# A minibinder for a CBS domain-containing protein, one replacement at a time

## The target and its site

The target was a CBS domain-containing protein from Alteromonadaceae, and the sequence used may be one domain of it. CBS domains commonly act as regulatory modules, and many of them bind adenine nucleotides. The binder was a 65-residue minibinder with one principal helix followed by four strands.

Target sequence: MHALNLYKTEAIDTLAWPVVENTITVNSSAMAVFTDFKQHLPHVIDARTPATKVESIMRQSHVRMMLVVNSHNRFIGIVTSHDVSEQQIIKRISELKATREELTVHDFMRPKTSLMSFDFTELTHSSVGDVIETLKDYGQHHCLVMDRDTHEVRGVISVSDIARELRLPLDIQGRPTFAELITILAA

Starting binder sequence: MEQLMELLREIFGDRLDSLMRRGELIVMYDPDLNTAYVIYKHYLIEFVFDGDKADIYLSRTAPSQ

Computed backbone of the complex, before any changes:
Amino acid sequence: MHALNLYKTEAIDTLAWPVVENTITVNSSAMAVFTDFKQHLPHVIDARTPATKVESIMRQSHVRMMLVVNSHNRFIGIVTSHDVSEQQIIKRISELKATREELTVHDFMRPKTSLMSFDFTELTHSSVGDVIETLKDYGQHHCLVMDRDTHEVRGVISVSDIARELRLPLDIQGRPTFAELITILAA
Amino acid sequence: MEQLMELLREIFGDRLDSLMRRGELIVMYDPDLNTAYVIYKHYLIEFVFDGDKADIYLSRTAPSQ
């Protein structure tokens, strides 16, 4: 067993970057902005899960939305981190006259019948820009992607997912003040 | 959102409507996250609202290769 040497970083040392070949734009295929459930497992949660546990489950899974299934594993809705926020829990306690411990995902989820969907086949012929305009026109911030012939949920598209995909592949983040932001954009 | 659009008008002036129509400036809003996304040139700006305040996050590319 041999110890390695460590060396001080020098002023000329720079970051390596991946080769960036393609950038997703509004003209790109709409297929670029959703995760196809035929290729990747959806994040699923049982409707009976205590509402108080959902935030930690989502944090551990690195997601902000989960698909809700009943005790027979049938899809019945969706739940987001906002839906189970402390503010929403307090509100729901008052509405249902329930204890915090009695509340479940079922009490906070958005039922599948309240959701809008894209048709998968139509989506294959559409652009990211078409999706953005459709979400805006219908006042939606997320929609299911459905294969309407088979009645299968193929995926979900959200505004936050679109924003993430439109972000350039090398994401240099900052926290500007309001004044700094005005200066940056006006230049 | 109304305050954000006022800011964008202040920054871009009369060009704002043209930029948005041409897709050169994109504004999206997610009410579940209470977050607005503004995409312009090589910037993505996120406004995470909390009451009448907002946390602002700026993302930009590294220089071209």
């Amino acid at each position: 067993m041999h110890a390695l040497n460590l060396y001080k970083t020098e002023a000329i040392d720079t970051l390596a970057w991946p080769v960036v070949e393609n950038t997703i734009t509004v003209n790109s295929s709409a297929m670029a902005v959703f995760t196809d459930f035929k290729q990747h497992l959806p994040h699923v949660i049982d409707a009976r899960t205590p509402a108080t546990k959902v935030e930690s489950i989502m944090r551990q899974s690195h997601v902000r939305m989960m698909l809700v299934v009943n005790s027979h594993n049938r899809f019945i809705g969706i739940v987001t981190s906002h839906d189970v926020s402390e503010q929403q829990i307090i509100k729901r306690i008052s509405e249902l006259k329930a204890t915090r411990e009695e509340l479940t995902v079922h009490d906070f989820m958005r039922p599948k019948t309240s959701l809008m969907s894209f048709d998968f086949t139509e989506l294959t012929h559409s652009s990211v820009g078409d999706v953005i305009e459709t979400l805006k026109d219908y006042g939606q911030h997320h929609c299911l992607v459905m294969d309407r012939d088979t009645h299968e949920v193929r995926g979900v598209i959200s505004v936050s997912d679109i924003a993430r995909e439109l972000r350039l592949p090398l994401d240099i983040q900052g926290r500007p003040t309001f004044a700094e932001l005005i200066t940056i954009l006006a230049a | 959102m109304e305050q954000l659009m006022e800011l964008l008008r202040e920054i871009f002036g009369d060009r704002l409507d043209s930029l948005m129509r041409r897709g050169e400036l994109i504004v999206m809003y997610d009410p579940d996250l209470n977050t607005a996304y503004v995409i312009y040139k090589h910037y993505l700006i996120e406004f995470v609202f909390d009451g009448d305040k907002a946390d602002i996050y700026l993302s930009r590319t590294a220089p071209s290769q």

The site on the target was a greasy surface with a polar, largely basic rim. Its nonpolar part came mostly from helices, through target residues I132, V159, I162, A163, L166, F178, L181, I184 and L185. Around it lay target residues H82, R110, H141, R167 and R175, along with the loop running from L168 to T177.

The starting binder met this surface mainly with its strands. Binder M28 and Y37 covered the V159 to A163 stretch, while I45, F47 and I56 reached L181. Binder L7, on the helix, rested against target F178. Three binder acids faced the rim: D32 hydrogen-bonded to target H141, E46 formed a salt bridge with R167, and D55 formed one with R175.

Every structure and every change in binding described here came from a computational model judging predicted interfaces, not from an experiment. Each candidate was compared with the incumbent, the best design up to that point.

## M28Y

Here is the takeaway for M28Y, a replacement on the first strand: binding was predicted to deteriorate. In the incumbent, binder M28 lay against target I132, V159, I162 and A163, an entirely nonpolar patch. The model could not place Y28 reliably, so its new contacts are unknown. The larger, more polar tyrosine may have fitted poorly in a space that suited a slim, flexible methionine. The incumbent kept M28.

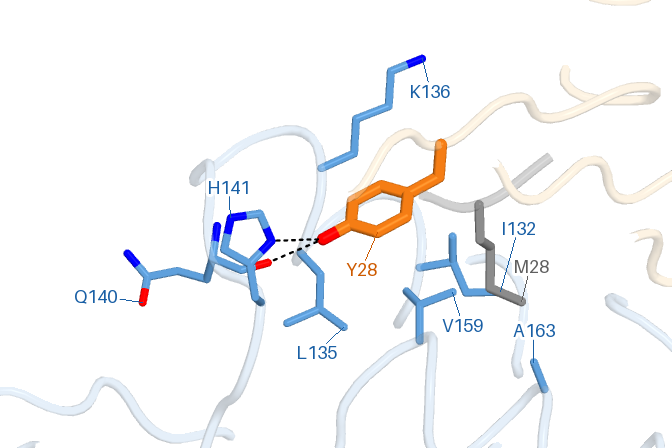
Close-up of M28Y, with the old side chain in gray, the new one in orange and target residues I132, L135, K136, Q140, H141, V159 and A163 in blue. These views use one predicted model apiece and draw its polar contacts as dashes; the discussion ignores those that don't recur across predictions.

## L7M

It would seem that L7M, on the binder's helix, left predicted affinity for the target higher. Binder L7 had rested against target F178, and M7 did the same. Elsewhere, binder L44 gained contact with target A163. Methionine is nonpolar like leucine but more flexible, which may have helped it settle against the phenylalanine ring, though the contacts at position 7 look alike. This candidate became the incumbent, and M7 was carried forward.

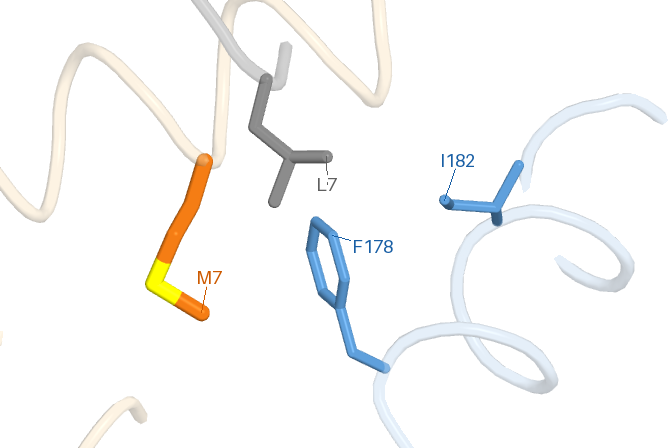
Close-up of L7M beside target residues F178 and I182.

## D32G, Y40Q, Y43K and D55N

This candidate combined D32G, Y40Q, Y43K and D55N, and the model had the set greatly weakening the interface with the target. In the incumbent, binder D32 lay against target H82 and H141, hydrogen-bonded to H141 and formed a salt bridge with R110. Binder D55 paired with target R175, Y43 covered I184 and L185, and Y40 only grazed L185. None of the four new side chains could be positioned with confidence. Losing two acids that faced arginines probably hurt, but the four effects cannot be separated. All four replacements were dropped.

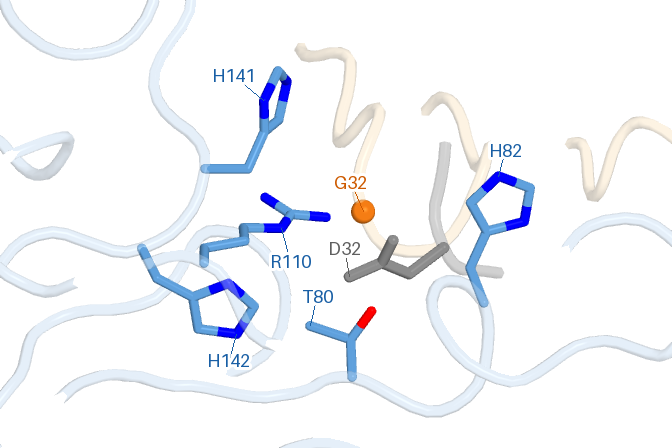
Close-up of D32G, with target residues T80, H82, R110, H141 and H142.

## L58I

Relative to the incumbent, L58I on the fourth strand probably bound worse, according to the prediction. Binder L58 had shared a backbone-to-backbone hydrogen bond with target G174 and covered P176 and I184. I58 kept all of that and added contact with G174 itself, while neighboring binder S59 gained contact with target L170. These contacts do not explain the decline. The incumbent kept L58.

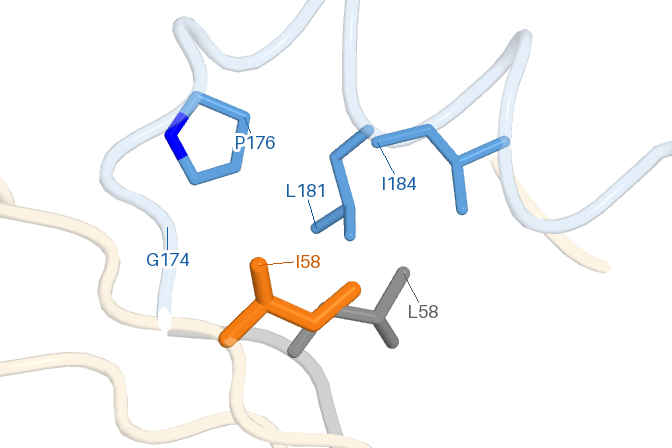
Close-up of L58I near target residues G174, P176, L181 and I184.

## D32R

Should the binder carry D32R, its affinity for the target was predicted to fall steeply. This replacement tested the loop aspartate alone. Binder D32 made a salt bridge with target R110, a hydrogen bond to H141, and contacts with H82 and H141. No dependable placement emerged for R32. The likeliest reason is charge: an arginine here would repel target R110 where the aspartate had attracted it. D32 stayed in the incumbent.

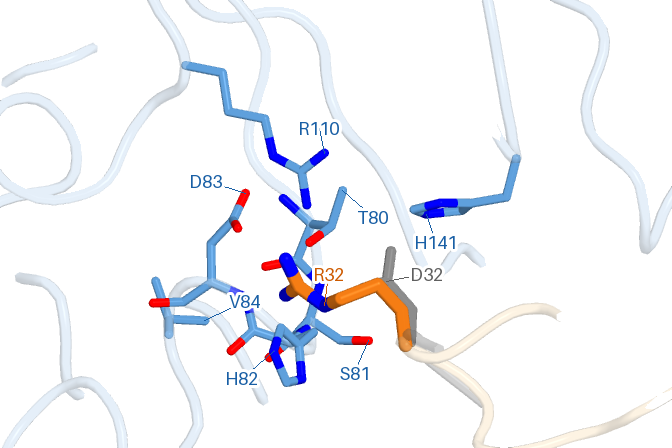
Close-up of D32R, laid onto the earlier design's pose, with target residues T80, S81, H82, D83, V84, R110 and H141.

## S59E

The S59E mutation, on the fourth strand, severely compromised predicted affinity for the target. Binder S59 had been in contact with target R167. A glutamate might have been expected to suit an arginine, yet the model found no trustworthy position for E59. Perhaps the longer, charged side chain did not fit where a small serine had, but without a reliable pose that remains a guess. The incumbent kept S59.

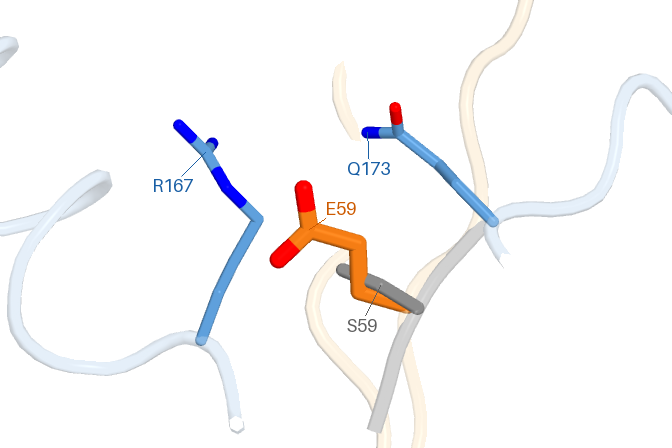
Close-up of S59E, laid onto the earlier design's pose, with target residues R167 and Q173.

## F12W

Here is the takeaway for F12W, on the binder's helix: binding was predicted to hold steady. Binder F12 had only grazed target L185, whereas W12 made fuller contact with it. Binder S59 also gained a hydrogen bond to target D171. The larger aromatic ring plausibly accounts for the extra contact with L185, but neither gain showed up as stronger predicted binding. The incumbent was left unchanged, with F12.

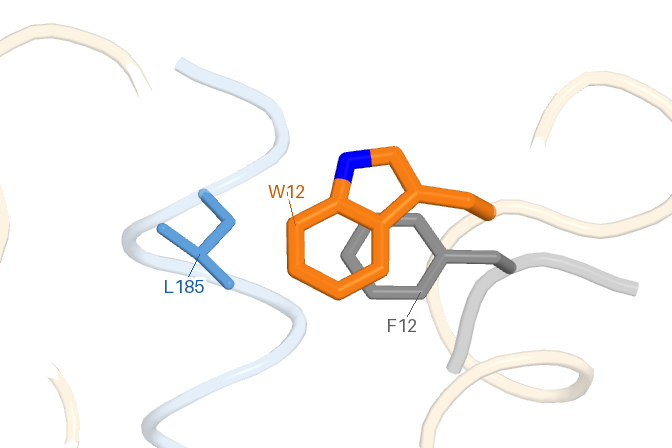
Close-up of F12W beside target residue L185.

## M7G, D30S, Y43F and I56V

With M7G, D30S, Y43F and I56V made together, it would seem that predicted affinity for the target was left far lower. In the incumbent, binder M7 met target F178, D30 met V159, Y43 covered I184 and L185, and I56 sat against P176, F178 and L181. The model gave no reliable position for any of the replacements. Glycine removes the nonpolar side chain at position 7 and valine shortens the one at 56, so lost greasy contact is a reasonable suspect. No single replacement can be blamed, and none was kept.

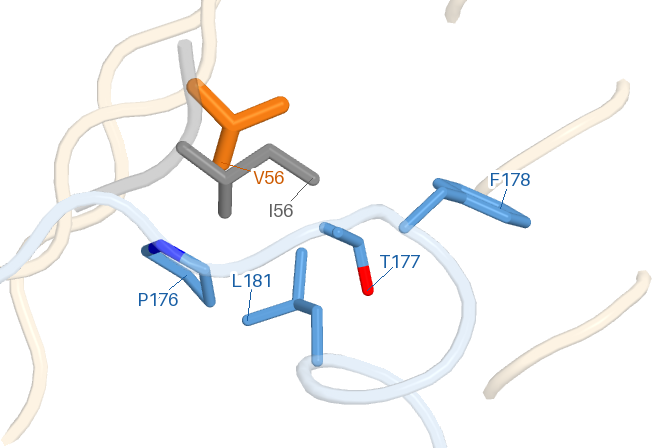
Close-up of I56V, with target residues P176, T177, F178 and L181.

## L44N

The model had L44N, on the third strand, greatly weakening the interface with the target. Binder L44 had lain against target A163 and R167. N44 could not be placed with any certainty. Asparagine is polar and shorter than leucine, so it was probably a poor substitute for a greasy side chain covering A163. The incumbent kept L44.

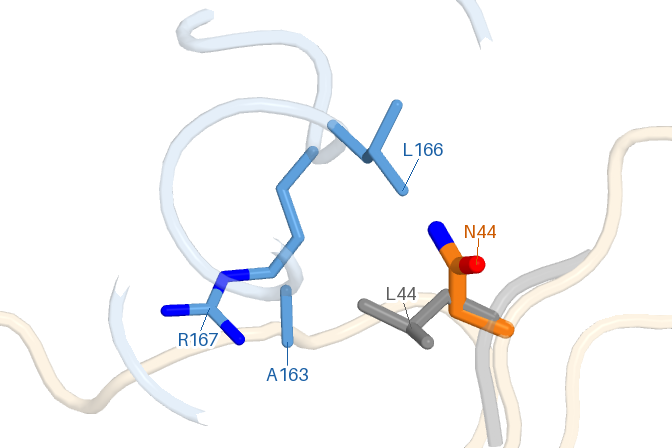
Close-up of L44N, laid onto the earlier design's pose, with target residues A163, L166 and R167.

## Y37M

Relative to the incumbent, Y37M on the second strand was predicted to bind much worse. Binder Y37 had covered target S160 and A163, a spot that is part polar and part greasy. The pose of M37 was too uncertain to read. Methionine is nonpolar but has neither an aromatic ring nor a hydroxyl, and losing one or both probably mattered. Y37 was retained.

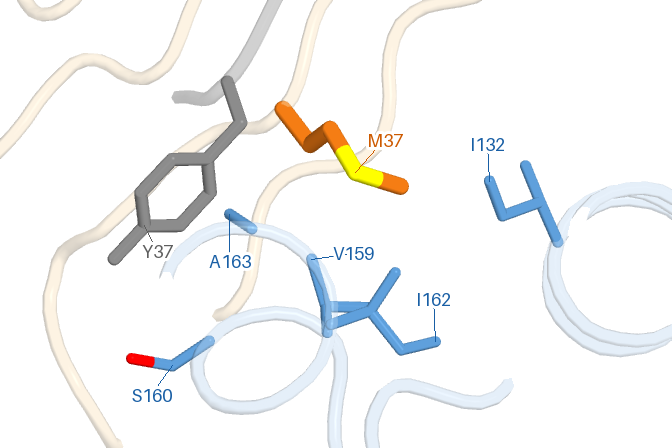
Close-up of Y37M, with target residues I132, V159, S160, I162 and A163.

## M28R, D32N, Y40I and E46R

Should the binder carry M28R, D32N, Y40I and E46R together, its affinity for the target was predicted to fall sharply. Binder M28 still covered the greasy patch of target I132, V159, I162 and A163, D32 still paired with R110, and E46 formed a salt bridge with R167. Binder Y40 made only slight contact with L185. The replacements had no well-defined positions. Putting one arginine against a nonpolar patch and another opposite target R167 probably worked against binding, though the shares cannot be divided. The incumbent took on none of the four.

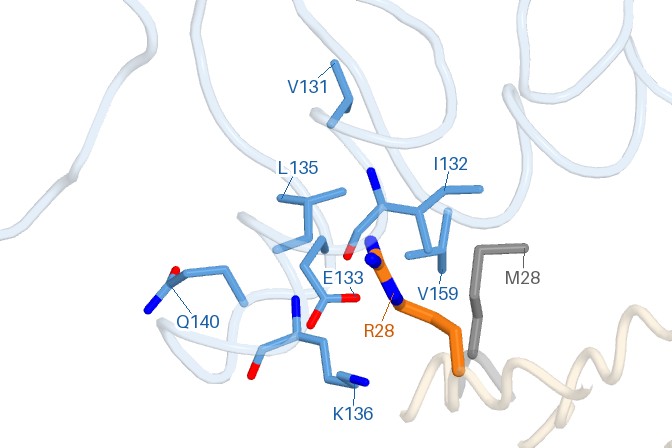
Close-up of M28R, laid onto the earlier design's pose, with target residues V131, I132, E133, L135, K136, Q140 and V159.

## T61L

The T61L mutation, in the loop after the fourth strand, boosted predicted affinity for the target. Binder T61 had made only marginal contact with target L166 and L168, whereas L61 lay firmly against L166. Binder E46 and S59 each gained a hydrogen bond to target Q173. A larger, greasier side chain facing a leucine is a sensible reason for the gain. L61 joined M7 in the new incumbent.

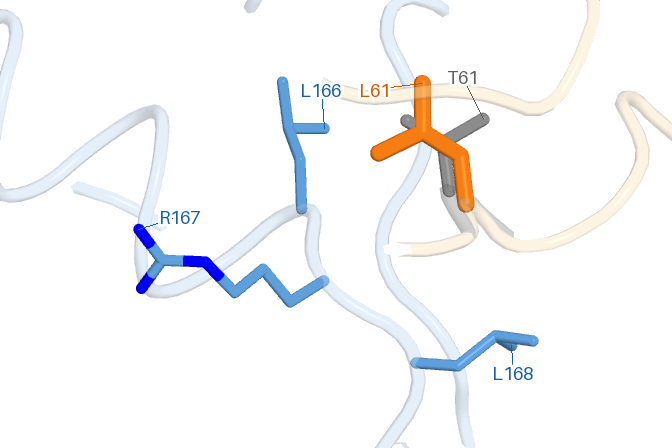
Close-up of T61L near target residues L166, R167 and L168.

## E6R

Here is the takeaway for E6R, on the binder's helix: binding was predicted to stay about the same. Neither E6 nor R6 held any lasting contact with the target, which probably explains why even a reversal of charge mattered so little. Binder D32 lost a hydrogen bond to target T80, a change the replacement does not obviously account for. The incumbent kept E6.

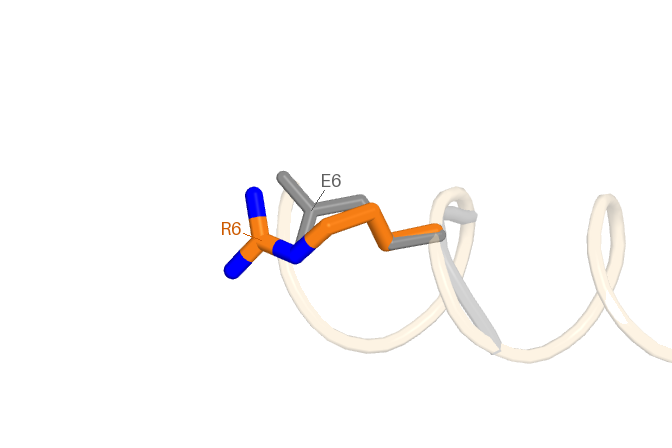
Close-up of E6R, where no target residue is close enough to be drawn.

## Y29F, H42N, E46D and L61I

With Y29F, H42N, E46D and L61I combined, it would seem that predicted affinity for the target was left higher. Binder F29 touched target H141 and V159 as lightly as Y29 had, and position 42 stayed clear of the target. D46 kept the salt bridge with target R167 but lost the hydrogen bond to Q173, and I61 still covered L166. Elsewhere, binder I26 gained contact with target V26 and I132, and R60 with D171. The added greasy contact at I26 may have contributed, but the gain belongs to the set. All four replacements entered the incumbent, alongside M7.

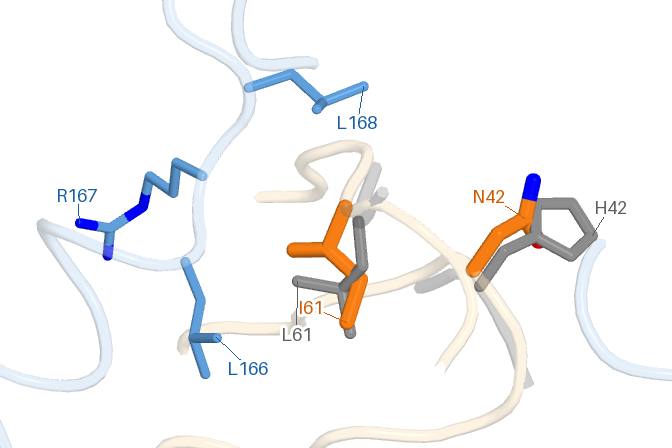
Close-up of L61I and H42N, with target residues L166, R167 and L168.

## M28L

The model had M28L leaving the interface with the target about as strong as before. Binder M28 had covered target I132, V159 and I162, while L28 covered I132, K136 and V159. Binder D32 gained a hydrogen bond from its side chain to the backbone of target H82 but lost its salt bridge with R110, and binder I26 lost contact with target V26. Leucine is similar to methionine in size and greasiness, which probably explains the even result. M28 stayed.

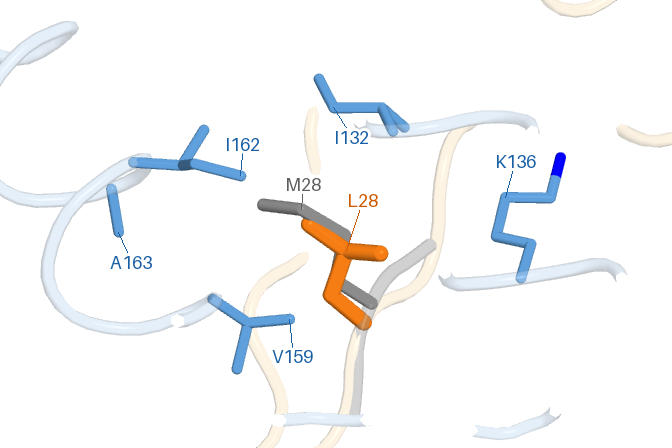
Close-up of M28L, with target residues I132, K136, V159, I162 and A163.

## The final design

The best design overall was therefore the incumbent that carried M7, F29, N42, D46 and I61, and it was predicted to bind far better than the starting binder.

Final binder sequence: MEQLMEMLREIFGDRLDSLMRRGELIVMFDPDLNTAYVIYKNYLIDFVFDGDKADIYLSRIAPSQ

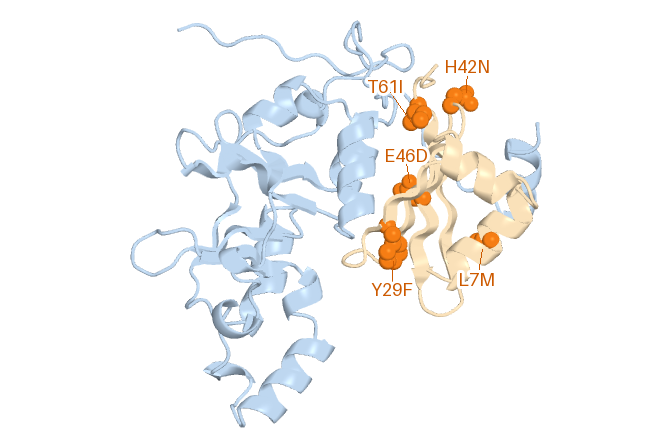
The whole final complex, with the target in pale blue, the binder in pale orange and the side chains that differ from the start shown as orange spheres.

## What this target wants from a binder

The predictions favor a greasy center with acids at its edge. Opposite target I132, V159 and I162, binder position 28 wants a slim nonpolar side chain: methionine and leucine were about equal, tyrosine was worse, and arginine appeared in a failing set. Position 37 favors tyrosine over methionine, and position 44 favors leucine over asparagine.

At the helix, position 7 favors methionine over leucine against target F178. Near target L166, position 61 favors a nonpolar side chain: leucine beat threonine, and isoleucine arrived within an improved set. Position 58 favors leucine over isoleucine, for reasons the contacts do not reveal.

Position 32 has the clearest charge requirement. Aspartate suits target R110 and the nearby histidines, and arginine alone was predicted to be very damaging. An acid also looks sensible at 46, facing target R167, and at 55, facing R175, although those positions were changed only in combination. Position 59 favors small serine over glutamate, so an arginine nearby does not make every acid welcome.

Positions 6 and 12 tolerated the replacements tried there. What to avoid is a basic side chain facing the target's arginines, or a polar one in place of the greasy contacts at the center.